The binder covers a mostly greasy patch on HigA family addiction module antidote protein from Acetobacteraceae, formed by the faces of several helices and the loops that join them. Proteins of this family are the antitoxin halves of bacterial toxin–antitoxin pairs. The sequence used, which may be one domain of the protein, was:

Target: MTKPRIRTHPGEVLLEEFMRPLALSANALARDLAVPPNRITAIINPVAPRSITPDTALRLSRYFGTTPEFWMNLQAAHDLSKAQAESAERIAAEVQPRAA

On this patch, the helices contributed V13, E17, F18, P21, L22, A28, R31, D32, Y63, F64 and F70, while the loops contributed A23, L24, G65 and T66. Most of these side chains are nonpolar, but the acids E17 and D32 and the base R31 give the surface charged points as well. A binder therefore had both grease to cover and charges to answer.

The binder was an antibody Fv, a heavy-chain variable domain paired with a light-chain one. Residues were numbered sequentially along each chain. The two starting chains were:

Starting design: VH: EVQLVESGAEVKKPGASVKVSCKASGYGVDRAIIHWVRQAPGQRLEWMGWIMMRYGGKKYSQKFQDRVTITRDTSASTAYMELSSLRSEDTAIYYCARPRYDYSDSDRSYSFVGLEYWGQGTLVTVSS VL: QSALTQPASVSGSPGQSITISCTGTSSNIGYNDYVSWFQQHPGKAPKLMLYDVSKRPSGVSSRFSGSKSGNTASLTISGLQAEDEADYYCSSLARGGTVVFGGGTKLTVL

Predicted complex (target, then binder):
């Protein structure tokens, strides 16, 4: 049985698929989103990326023409896959399915 | 090879809408950014908007934002441009175009306006 | 949003060099190096001649070169040939992710 892959963090998608093609620096994007620059640099950090919040998802969706759910679903998929990789066996040992 | 194939010519009356399709094929089609650019007879190129095929991110020209809708169907590798409330001055050739991609590890060229690939153009004629 | 400013026409003789200017603002040409040049012959789609100010796609002659200073980009065509006669457009990525084209320049080879 193979372990599930950790899904791509939305910060990597933001950096590689949106910002780089548009020549947007973290500072420039933060200015256009009306947020502090560290909010963007923390999300796109390759080592310890921070989560995209609903406020950030709303701003990104308005700016890039996506839905807010696009960003929130990427974050949820990443978080769940990471938790599965790190904790699934422990949780399976601790919690049994409810009997039908 | 990379190709962009647009839908056929259209004749429309003022006040109608038109929807032009652009089917993309070839290298990188799933991650392509599709631009829409029009050119009225004897006039300059006008950028209308772009859409990211994979993620649906988009931008519109301020001139067209109230009348243009750009969409895509990822399963068909096709982008669409719909222009509503047509006027006679909307008579033009409508092109789709996509940037070249350079995936060189030493040269991450993001040639966003390096529109190397163009569709054949779709003539839309608006007449009463 | 205003078009980038190009001369309406330029001319040169075979073998000469010519330069076409493209002037914008600090919000486009002056903002980044995403500047491209297109050649368009009558009845044809535009063809990419230069991107990122000065880079040539495969198959484009080294006679075509580009530069940028401040808010002005330049296309230089050396060794003019009859087939260079066409319309030329610049384009730029503007701040905020929109795109702007120049008004076009008709090149005549005399």
């Amino acid at each position: 049985m193979t372990k599930p892959r950790i899904r791509t963090h939305p910060g990597e998608v933001l950096l590689e698929e949106f910002m780089r093609p548009l020549a947007l620096s973290a500072n420039a994007l933060a200015r256009d989103l009306a947020v502090p620059p560290n909010r963007i640099t923390a999300i796109i950090n390759p080592v310890a990326p921070r989560s995209i919040t609903p406020d950030t998802a709303l701003r990104l969706s308005r700016y890039f023409g996506t839905t807010p759910e696009f960003w929130m679903n990427l974050q949820a998929a990443h978080d769940l896959s990471k938790a599965q990789a790190e904790s699934a066996e422990r949780i399976a040992a601790e919690v049994q399915p409810r009997a039908a | 090879e990379v190709q962009l194939v647009e839908s056929g010519a259209e004749v429309k009356k003022p006040g109608a809408s038109v929807k032009v399709s652009c089917k993309a094929s070839g290298y990188g089609v799933d991650r392509a950014i599709i631009h829409w650019v029009r050119q009225a007879p004897g006039q300059r190129l006008e950028w209308m908007g772009w859409i990211m095929m994979r993620y649906g991110g988009k931008k519109y020209s301020q001139k067209f934002q109230d009348r243009v809708t750009i969409t895509r169907d990822t399963s068909a590798s096709t982008a669409y441009m719909e222009l509503s409330s047509l006027r006679s001055e909307d008579t033009a050739i409508y092109y789709c175009a996509r940037p070249r991609y350079d995936y060189s590890d030493s040269d991450r060229s993001y040639s966003f306006v390096g529109l190397e690939y163009w569709g054949q153009g779709t003539l839309v004629t608006v007449s009463s | 949003q205003s078009a980038l400013t190009q001369p309406a026409s330029v001319s040169g003789s075979p073998g000469q060099s010519i330069t076409i200017s493209c002037t914008g603002t600090s919000s486009n040409i002056g903002y980044n190096d995403y500047v491209s040049w297109f050649q368009q012959h009558p009845g044809k789609a535009p063809k990419l001649m230069l991107y990122d100010v000065s880079k040539r796609p495969s198959g484009v002659s080294s006679r075509f070169s580009g530069s940028k200073s401040g808010n002005t980009a330049s296309l230089t065509i050396s060794g003019l040939q009859a087939e260079d006669e066409a319309d030329y457009y610049c384009s730029s990525l503007a701040r905020g992710g929109t795109v702007v084209f120049g008004g076009g320049t008709k090149l005549t080879v005399l």

All structures here were predicted, and the binding outcomes were judged from interface scores computed on those structures, not from experiments. Whether any of these antibodies binds is unknown. Each variant was compared with the running best, which at first was the starting design.

The first variant carried heavy R31→Y, in CDR-H1. The starting complex had not been modelled with confidence, so no contact could be assigned to the arginine. The variant ranked lower than the starting design, which remained the running best. Its own placement was equally uncertain, so contacts could not explain the result. One possible reason was the loss of a positive charge that might have suited an acidic residue such as target E17.

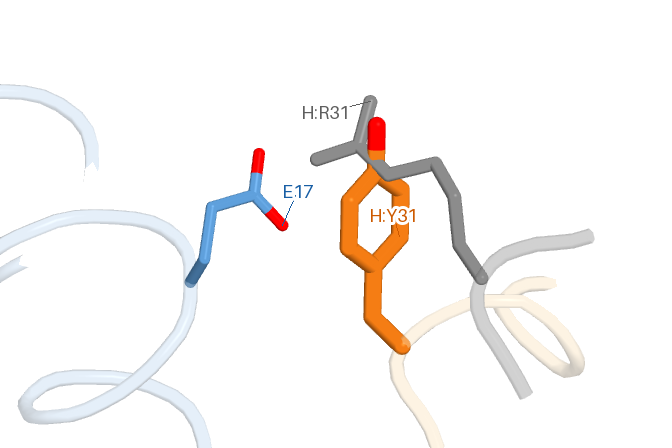
Heavy R31→Y, with the old side chain in gray, the new one in orange and target E17 in blue. Here and below, any dashes link polar atoms that lie close in one sampled model; only those that persist from model to model count as bonds in the text.

In CDR-L3, light G97→V replaced a residue with no side chain by a small, branched, greasy one. The contacts of the glycine were also unknown, for the same reason. Predicted affinity increased by a large margin, and the variant became the running best. V97 was now modelled against target L22, L24 and Y63. The likely reason was that valine offered this nonpolar pocket a greasy surface that glycine lacked.

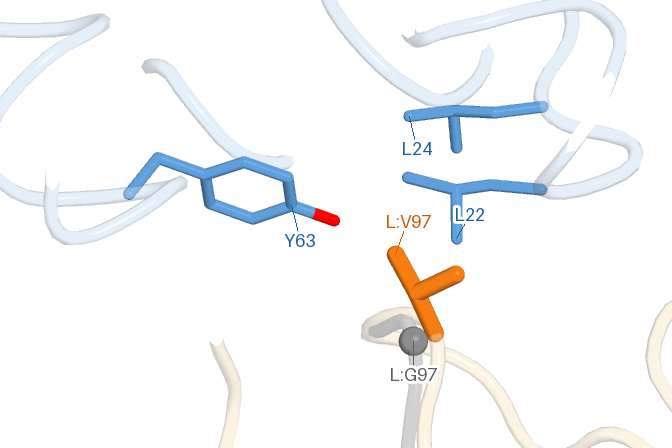
Light G97→V beside target L22, L24 and Y63.

The next variant combined four substitutions: heavy Y55→F and K58→R in CDR-H2, heavy R108→Y in CDR-H3, and light G96→Y in CDR-L3. In the running best, heavy Y55 lay against target V13, E17, F18 and F70. Heavy K58 formed a hydrogen bond with F64, backbone to backbone. Heavy R108 was only marginally in contact with E16, and light G96 only marginally with D32 and Y63. The variant was superior by the score, and all four substitutions were carried forward. F55 kept its contacts with E17, F18 and F70 but not the one with V13, and R58 kept the backbone bond. Y108 had no lasting contact with the target, whereas light Y96 now lay firmly against D32. The added ring at light 96 may have helped, but with four changes made together the gain could not be assigned to any of them.

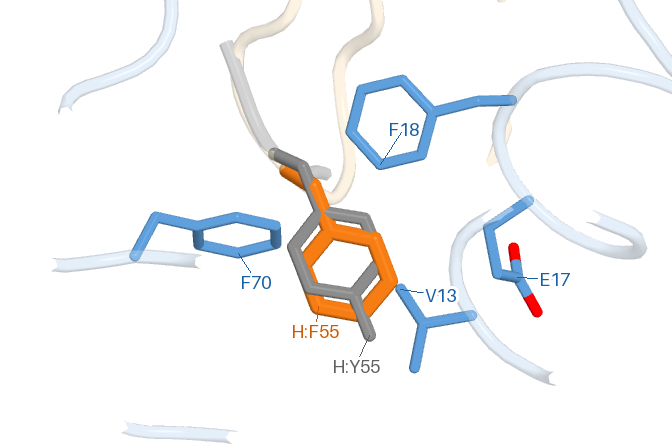
Heavy Y55→F beside target V13, E17, F18 and F70.

Another combination followed: heavy R31→K, heavy F55→Y, heavy F112→L in CDR-H3, and light R95→P in CDR-L3. Heavy R31, now placed with confidence, formed a salt bridge with target E17. Heavy F55 covered E17, F18 and F70, and heavy F112 rested on L22. Light R95 formed a salt bridge with D32 while lying along target R31, a neighbor of like charge. By the score, this variant was inferior by a wide margin, and none of its substitutions was kept. K31 and P95 had no stable contact with the target, and the salt bridge between heavy R54 and E17 was lost too. Y55 and L112 kept the contacts of the residues they replaced. The loss of charge pairing was a plausible cause, though this variant alone could not show which substitution mattered most.

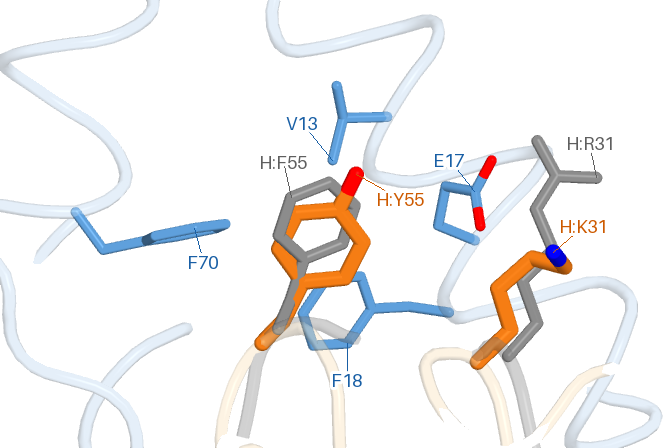
Heavy F55→Y and R31→K beside target V13, E17, F18 and F70.

Light V97→G returned that position to its starting residue within the improved design, where V97 touched target L22, L24 and Y63. Predicted affinity fell sharply, and valine stayed. G97 kept only a slight contact with L22. Heavy K59 lost its contact with Y63, although heavy F112 gained one with P21. Together with the earlier change in the opposite direction, this suggested that a greasy side chain at light 97 was worth a great deal here.

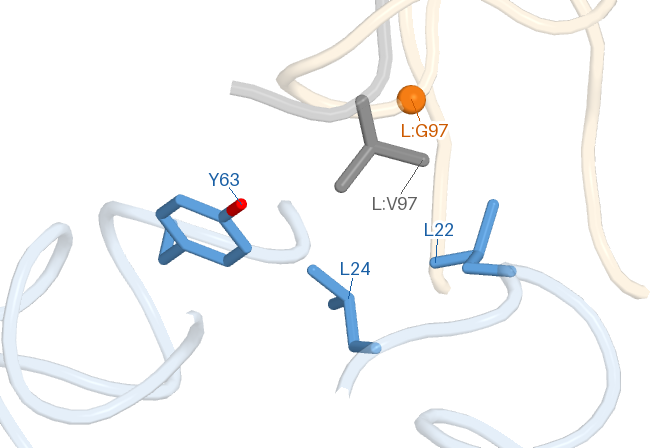
Light V97→G beside target L22, L24 and Y63.

Light R95→P was then modelled alone. As before, the arginine bridged to target D32 and lay along target R31. The variant ranked far lower than the running best, so R95 was retained. P95 made no lasting contact with the target. Proline has no charge with which to answer D32, which probably accounts for much of the fall. The result also showed that this substitution was damaging without the other three it had accompanied earlier.

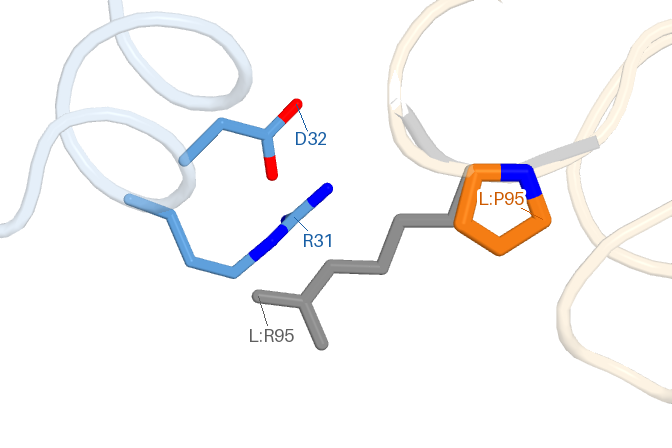
Light R95→P beside target R31 and D32.

Heavy M52→H changed a CDR-H2 residue whose long, flexible, nonpolar side chain lay against target F18 and L22. The result was a large drop in predicted affinity, and methionine was kept. H52 turned to E17, touching it and forming a side-chain hydrogen bond to its backbone. Heavy I33 gained a contact with L22, and the backbone of light Y96 a hydrogen bond to D32, while light R95 no longer lay against target R31. The new polar contacts evidently did not make up for the change, perhaps because a polar ring was a poor substitute for methionine beside F18 and L22.

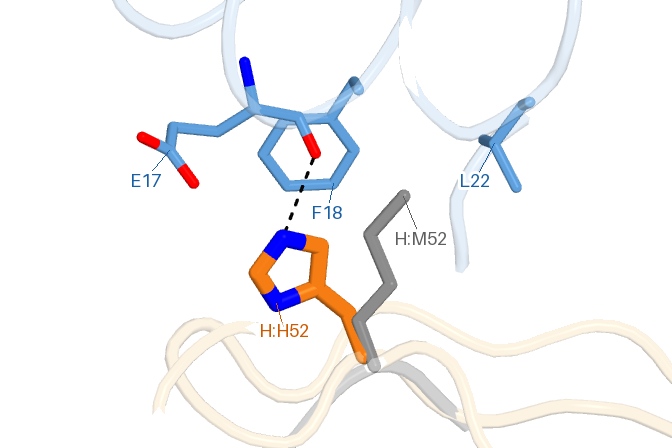
Heavy M52→H beside target E17, F18 and L22.

Heavy G57→E, also in CDR-H2, placed a long acidic side chain where glycine had only grazed target F18, F64 and T66. Against the running best, the variant was far inferior by the score, and G57 stayed. The complex was no longer modelled with confidence, so the contacts of E57 could not be read. Glycine's position near these residues suggested that there was little room for a bulky, charged side chain.

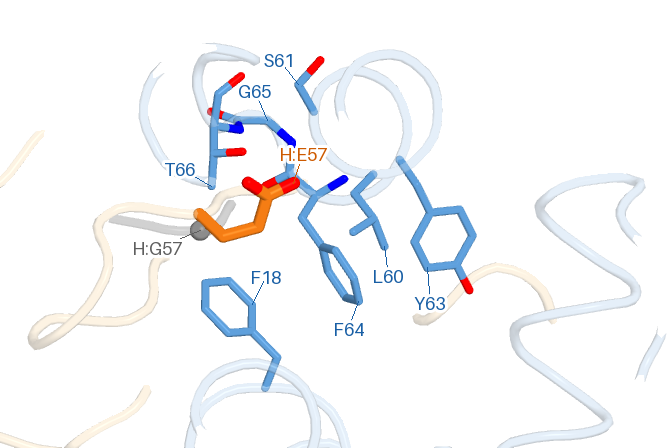
Heavy G57→E, with the variant laid onto the earlier design's pose, beside target F18, L60, S61, Y63, F64, G65 and T66.

Heavy S106→P lay in CDR-H3, where the serine had no stable contact with the target. Predicted affinity was essentially unchanged, and the serine was retained. P106 made no lasting contact either, which fitted a position that contributed little directly.

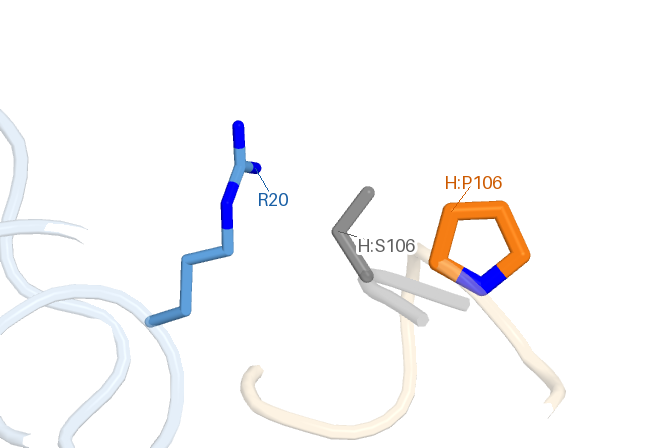
Heavy S106→P, with target R20 drawn nearby.

Light Y96→F removed only the hydroxyl group from the ring that lay against target D32. The variant ranked level with the running best, which was left as it was. F96 still lay against D32, and its backbone now formed a hydrogen bond to that residue. The hydroxyl therefore seemed dispensable as long as the aromatic ring remained.

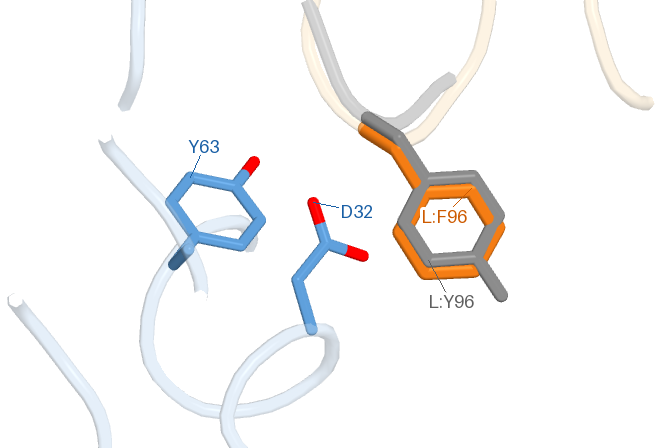
Light Y96→F beside target D32 and Y63.

Heavy F55→S exchanged an aromatic ring in CDR-H2, set against target E17, F18 and F70, for a small polar side chain. Predicted affinity decreased, plainly though not drastically, and phenylalanine was kept. S55 still reached F18 and F70 but lost E17. Elsewhere, heavy I33 lost P21 and heavy K59 lost Y63, while light L93 gained a contact with L22. The smaller, more polar side chain probably covered this greasy area less well.

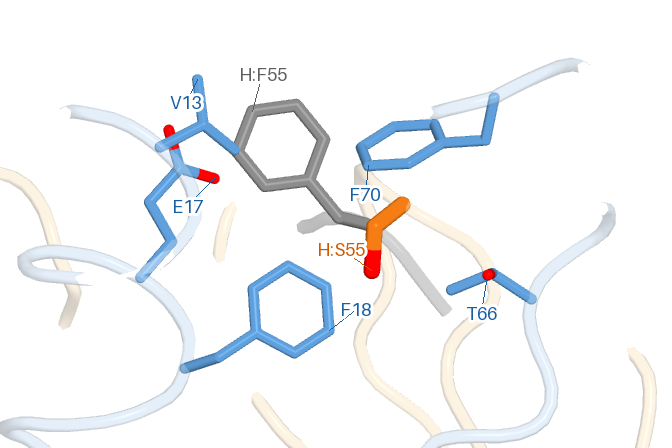
Heavy F55→S beside target V13, E17, F18, F70 and T66.

Heavy R58→Y altered a residue whose recorded bond to target F64 ran from backbone to backbone. The variant ranked lower, and R58 was retained. Y58 preserved that bond and even added a contact with G65, so the modelled contacts did not explain the decrease.

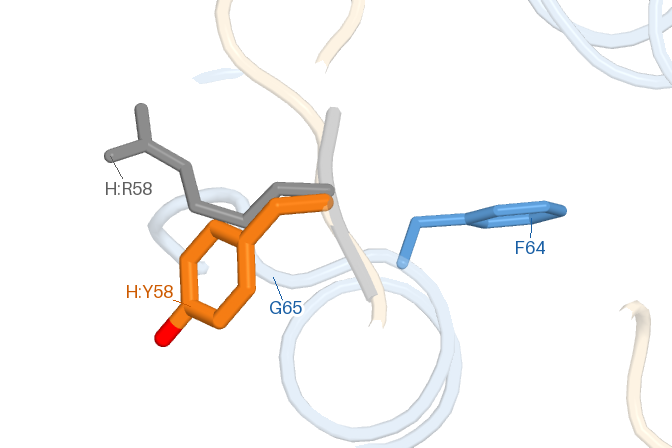
Heavy R58→Y beside target F64 and G65.

At the same position, heavy R58→P introduced a residue whose ring restricts the backbone. This time predicted affinity fell by a wide margin, and arginine again remained. The backbone bond with target F64 disappeared, and the neighboring heavy K59 lost both its contact with Y63 and its side-chain hydrogen bond to the backbone of Y63. Proline's rigidity may have disturbed this stretch of CDR-H2, which would fit a larger fall than tyrosine had caused.

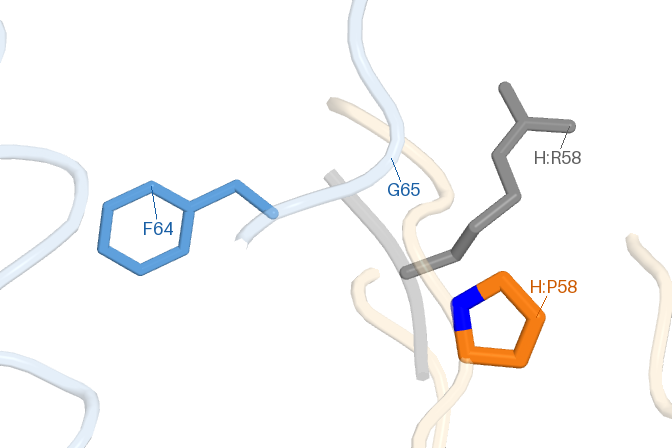
Heavy R58→P beside target F64 and G65.

Light L93→K, in CDR-L3, replaced a greasy side chain that made slight contact with target L22 and A23 by a long, positively charged one. The variant was superior by the score and became the running best, with K93 carried forward. The lysine side chain formed hydrogen bonds to the backbone of L22 and A23, although heavy K59 lost its contact with Y63. The likely gain was that lysine could satisfy polar backbone groups, which leucine's side chain could not.

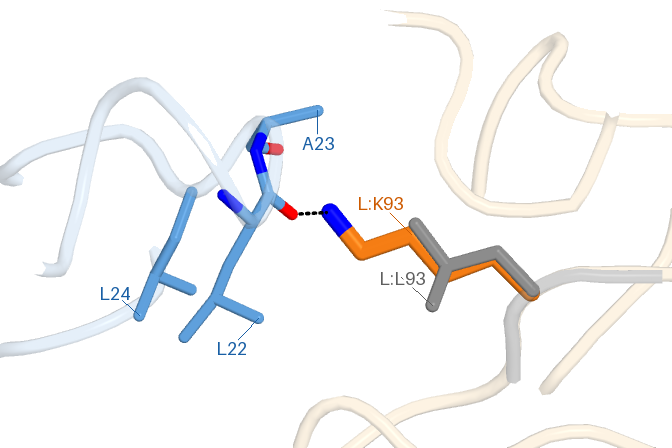
Light L93→K beside target L22, A23 and L24.

Heavy G114→A added a single methyl group in CDR-H3, at a residue with no stable contact with the target. Its rank was on a par with that of the running best, and glycine stayed. A114 made no lasting contact either, in keeping with the absence of any direct role.

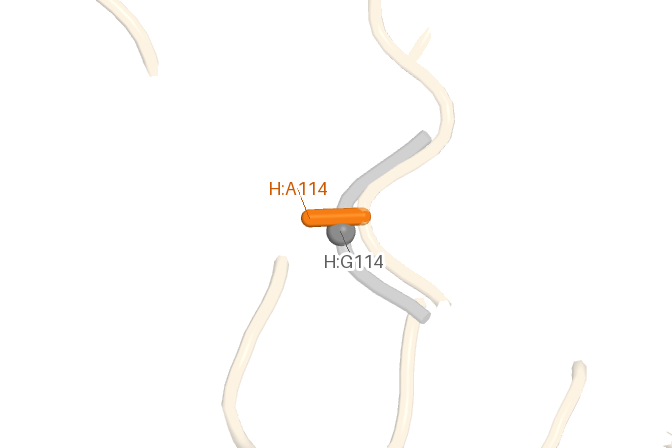
Heavy G114→A, with no target residue close enough to be drawn.

Heavy F112→Y, also in CDR-H3, added a hydroxyl group to the ring that rested on target L22. Predicted affinity neither rose nor fell appreciably, and phenylalanine was retained. Y112 kept the contact with L22, so the aromatic ring appeared to do the useful work, with the extra polar group tolerated.

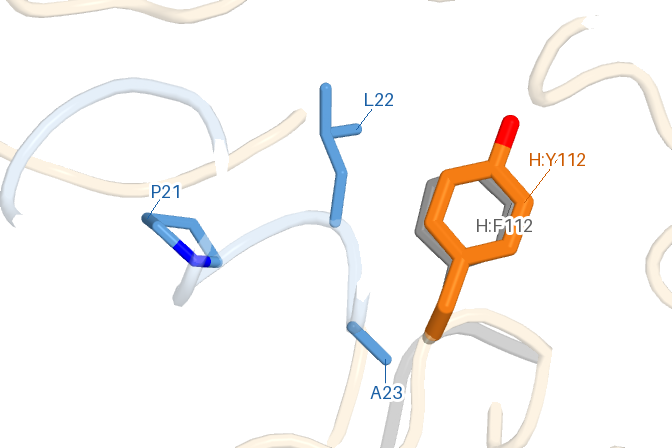
Heavy F112→Y beside target P21, L22 and A23.

Four substitutions were then combined: heavy G56→W in CDR-H2, heavy F112→S in CDR-H3, light Y31→G in CDR-L1, and light Y96→W in CDR-L3. Heavy G56 had made slight contact with target G65, and heavy F112 had rested on L22. Light Y31 had formed a hydrogen bond to target R31, and light Y96 had lain against D32. The variant ranked far lower, and all four were rejected. W56 made only slight contact with F64 and G65, S112 and G31 had no stable contact with the target, and W96 stayed against D32. The salt bridge from heavy R54 to E17, the contact of heavy F55 with V13 and the hydrogen bond from light K93 to the backbone of L22 were lost as well. Losing side chains at heavy 112 and light 31 may have contributed, but the variant could not separate the four effects.

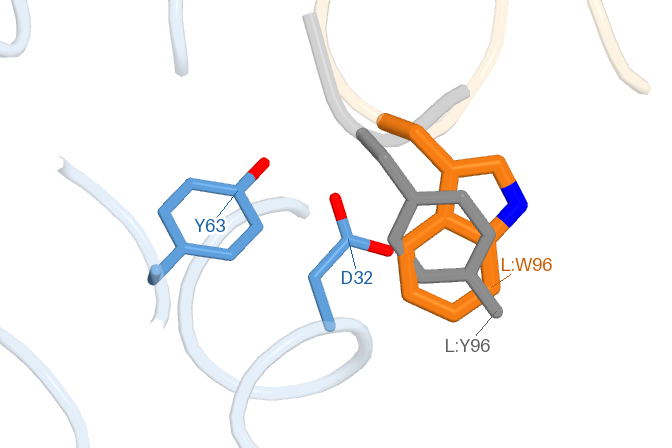
Light Y96→W beside target D32 and Y63.

Heavy D107→S removed a negative charge from CDR-H3, at a residue without stable contact with the target. The variant was neither superior nor inferior by the score, and aspartate remained. S107 made no lasting contact, which again suggested that this part of the loop had little direct influence.

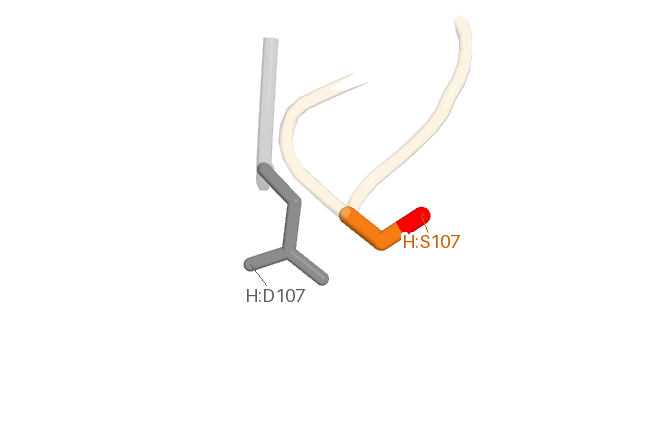
Heavy D107→S, with no target residue close enough to be drawn.

The overall best was thus the variant that had introduced light K93. It differed from the starting design by heavy Y55→F, K58→R and R108→Y and by light L93→K, G96→Y and G97→V. It ranked far higher than the starting design, and its interface was modelled with confidence.

Best design: VH: EVQLVESGAEVKKPGASVKVSCKASGYGVDRAIIHWVRQAPGQRLEWMGWIMMRFGGRKYSQKFQDRVTITRDTSASTAYMELSSLRSEDTAIYYCARPRYDYSDSDYSYSFVGLEYWGQGTLVTVSS VL: QSALTQPASVSGSPGQSITISCTGTSSNIGYNDYVSWFQQHPGKAPKLMLYDVSKRPSGVSSRFSGSKSGNTASLTISGLQAEDEADYYCSSKARYVTVVFGGGTKLTVL

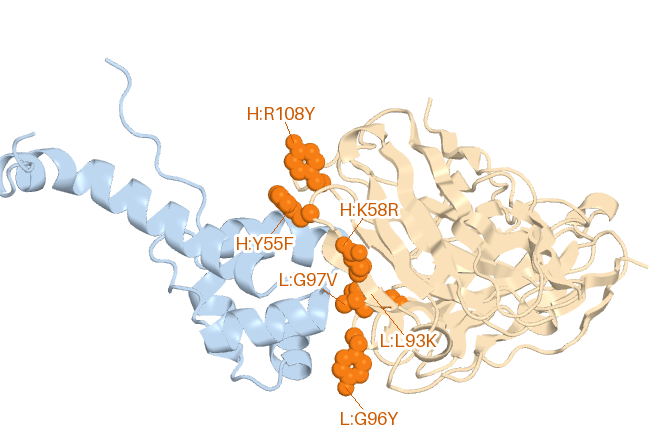
The whole complex of the best design, with the target in pale blue, the binder in pale orange and the side chains that differ from the starting design as orange spheres.

What the predictions favored on this target was a greasy center held in place by charges and backbone bonds. On the heavy chain, position 52 called for a flexible nonpolar side chain, with M52 covering F18, P21 and L22; histidine was much worse there. Position 55 favored an aromatic residue over serine beside V13, E17, F18 and F70, although phenylalanine and tyrosine were never compared in isolation. At position 112, phenylalanine and tyrosine served equally well against L22, while leucine and serine were tried only in combinations that failed. On the light chain, position 97 needed a greasy side chain such as valine to fill the space by L22, L24 and Y63, and glycine there was costly. Position 96 accepted tyrosine or phenylalanine beside D32.

The charged points called for opposite charges. Light R95 answered D32, and proline in its place was strongly disfavored. Heavy R31 and R54 both bridged to E17; tyrosine at heavy 31 ranked lower in the starting design, whereas lysine was tested there only alongside other changes, and R54 was never varied. Light K93 suited the exposed backbone of L22 and A23 better than leucine did. Light Y31 bonded to target R31, but its value was not isolated.

The stretch of CDR-H2 facing Y63, F64 and G65 was sensitive. Arginine at heavy 58 was preferred to tyrosine and, more strongly, to proline, and K59, never varied itself, bonded to the backbone of Y63. Glycine at heavy 57 was much preferred to glutamate. Heavy 106, 107 and 114, by contrast, tolerated the changes tried and offered little to gain. The predictions therefore advised against bulk or negative charge at heavy 57, proline at heavy 58 or light 95, and the loss of greasy cover over F18, L22, L24 and Y63.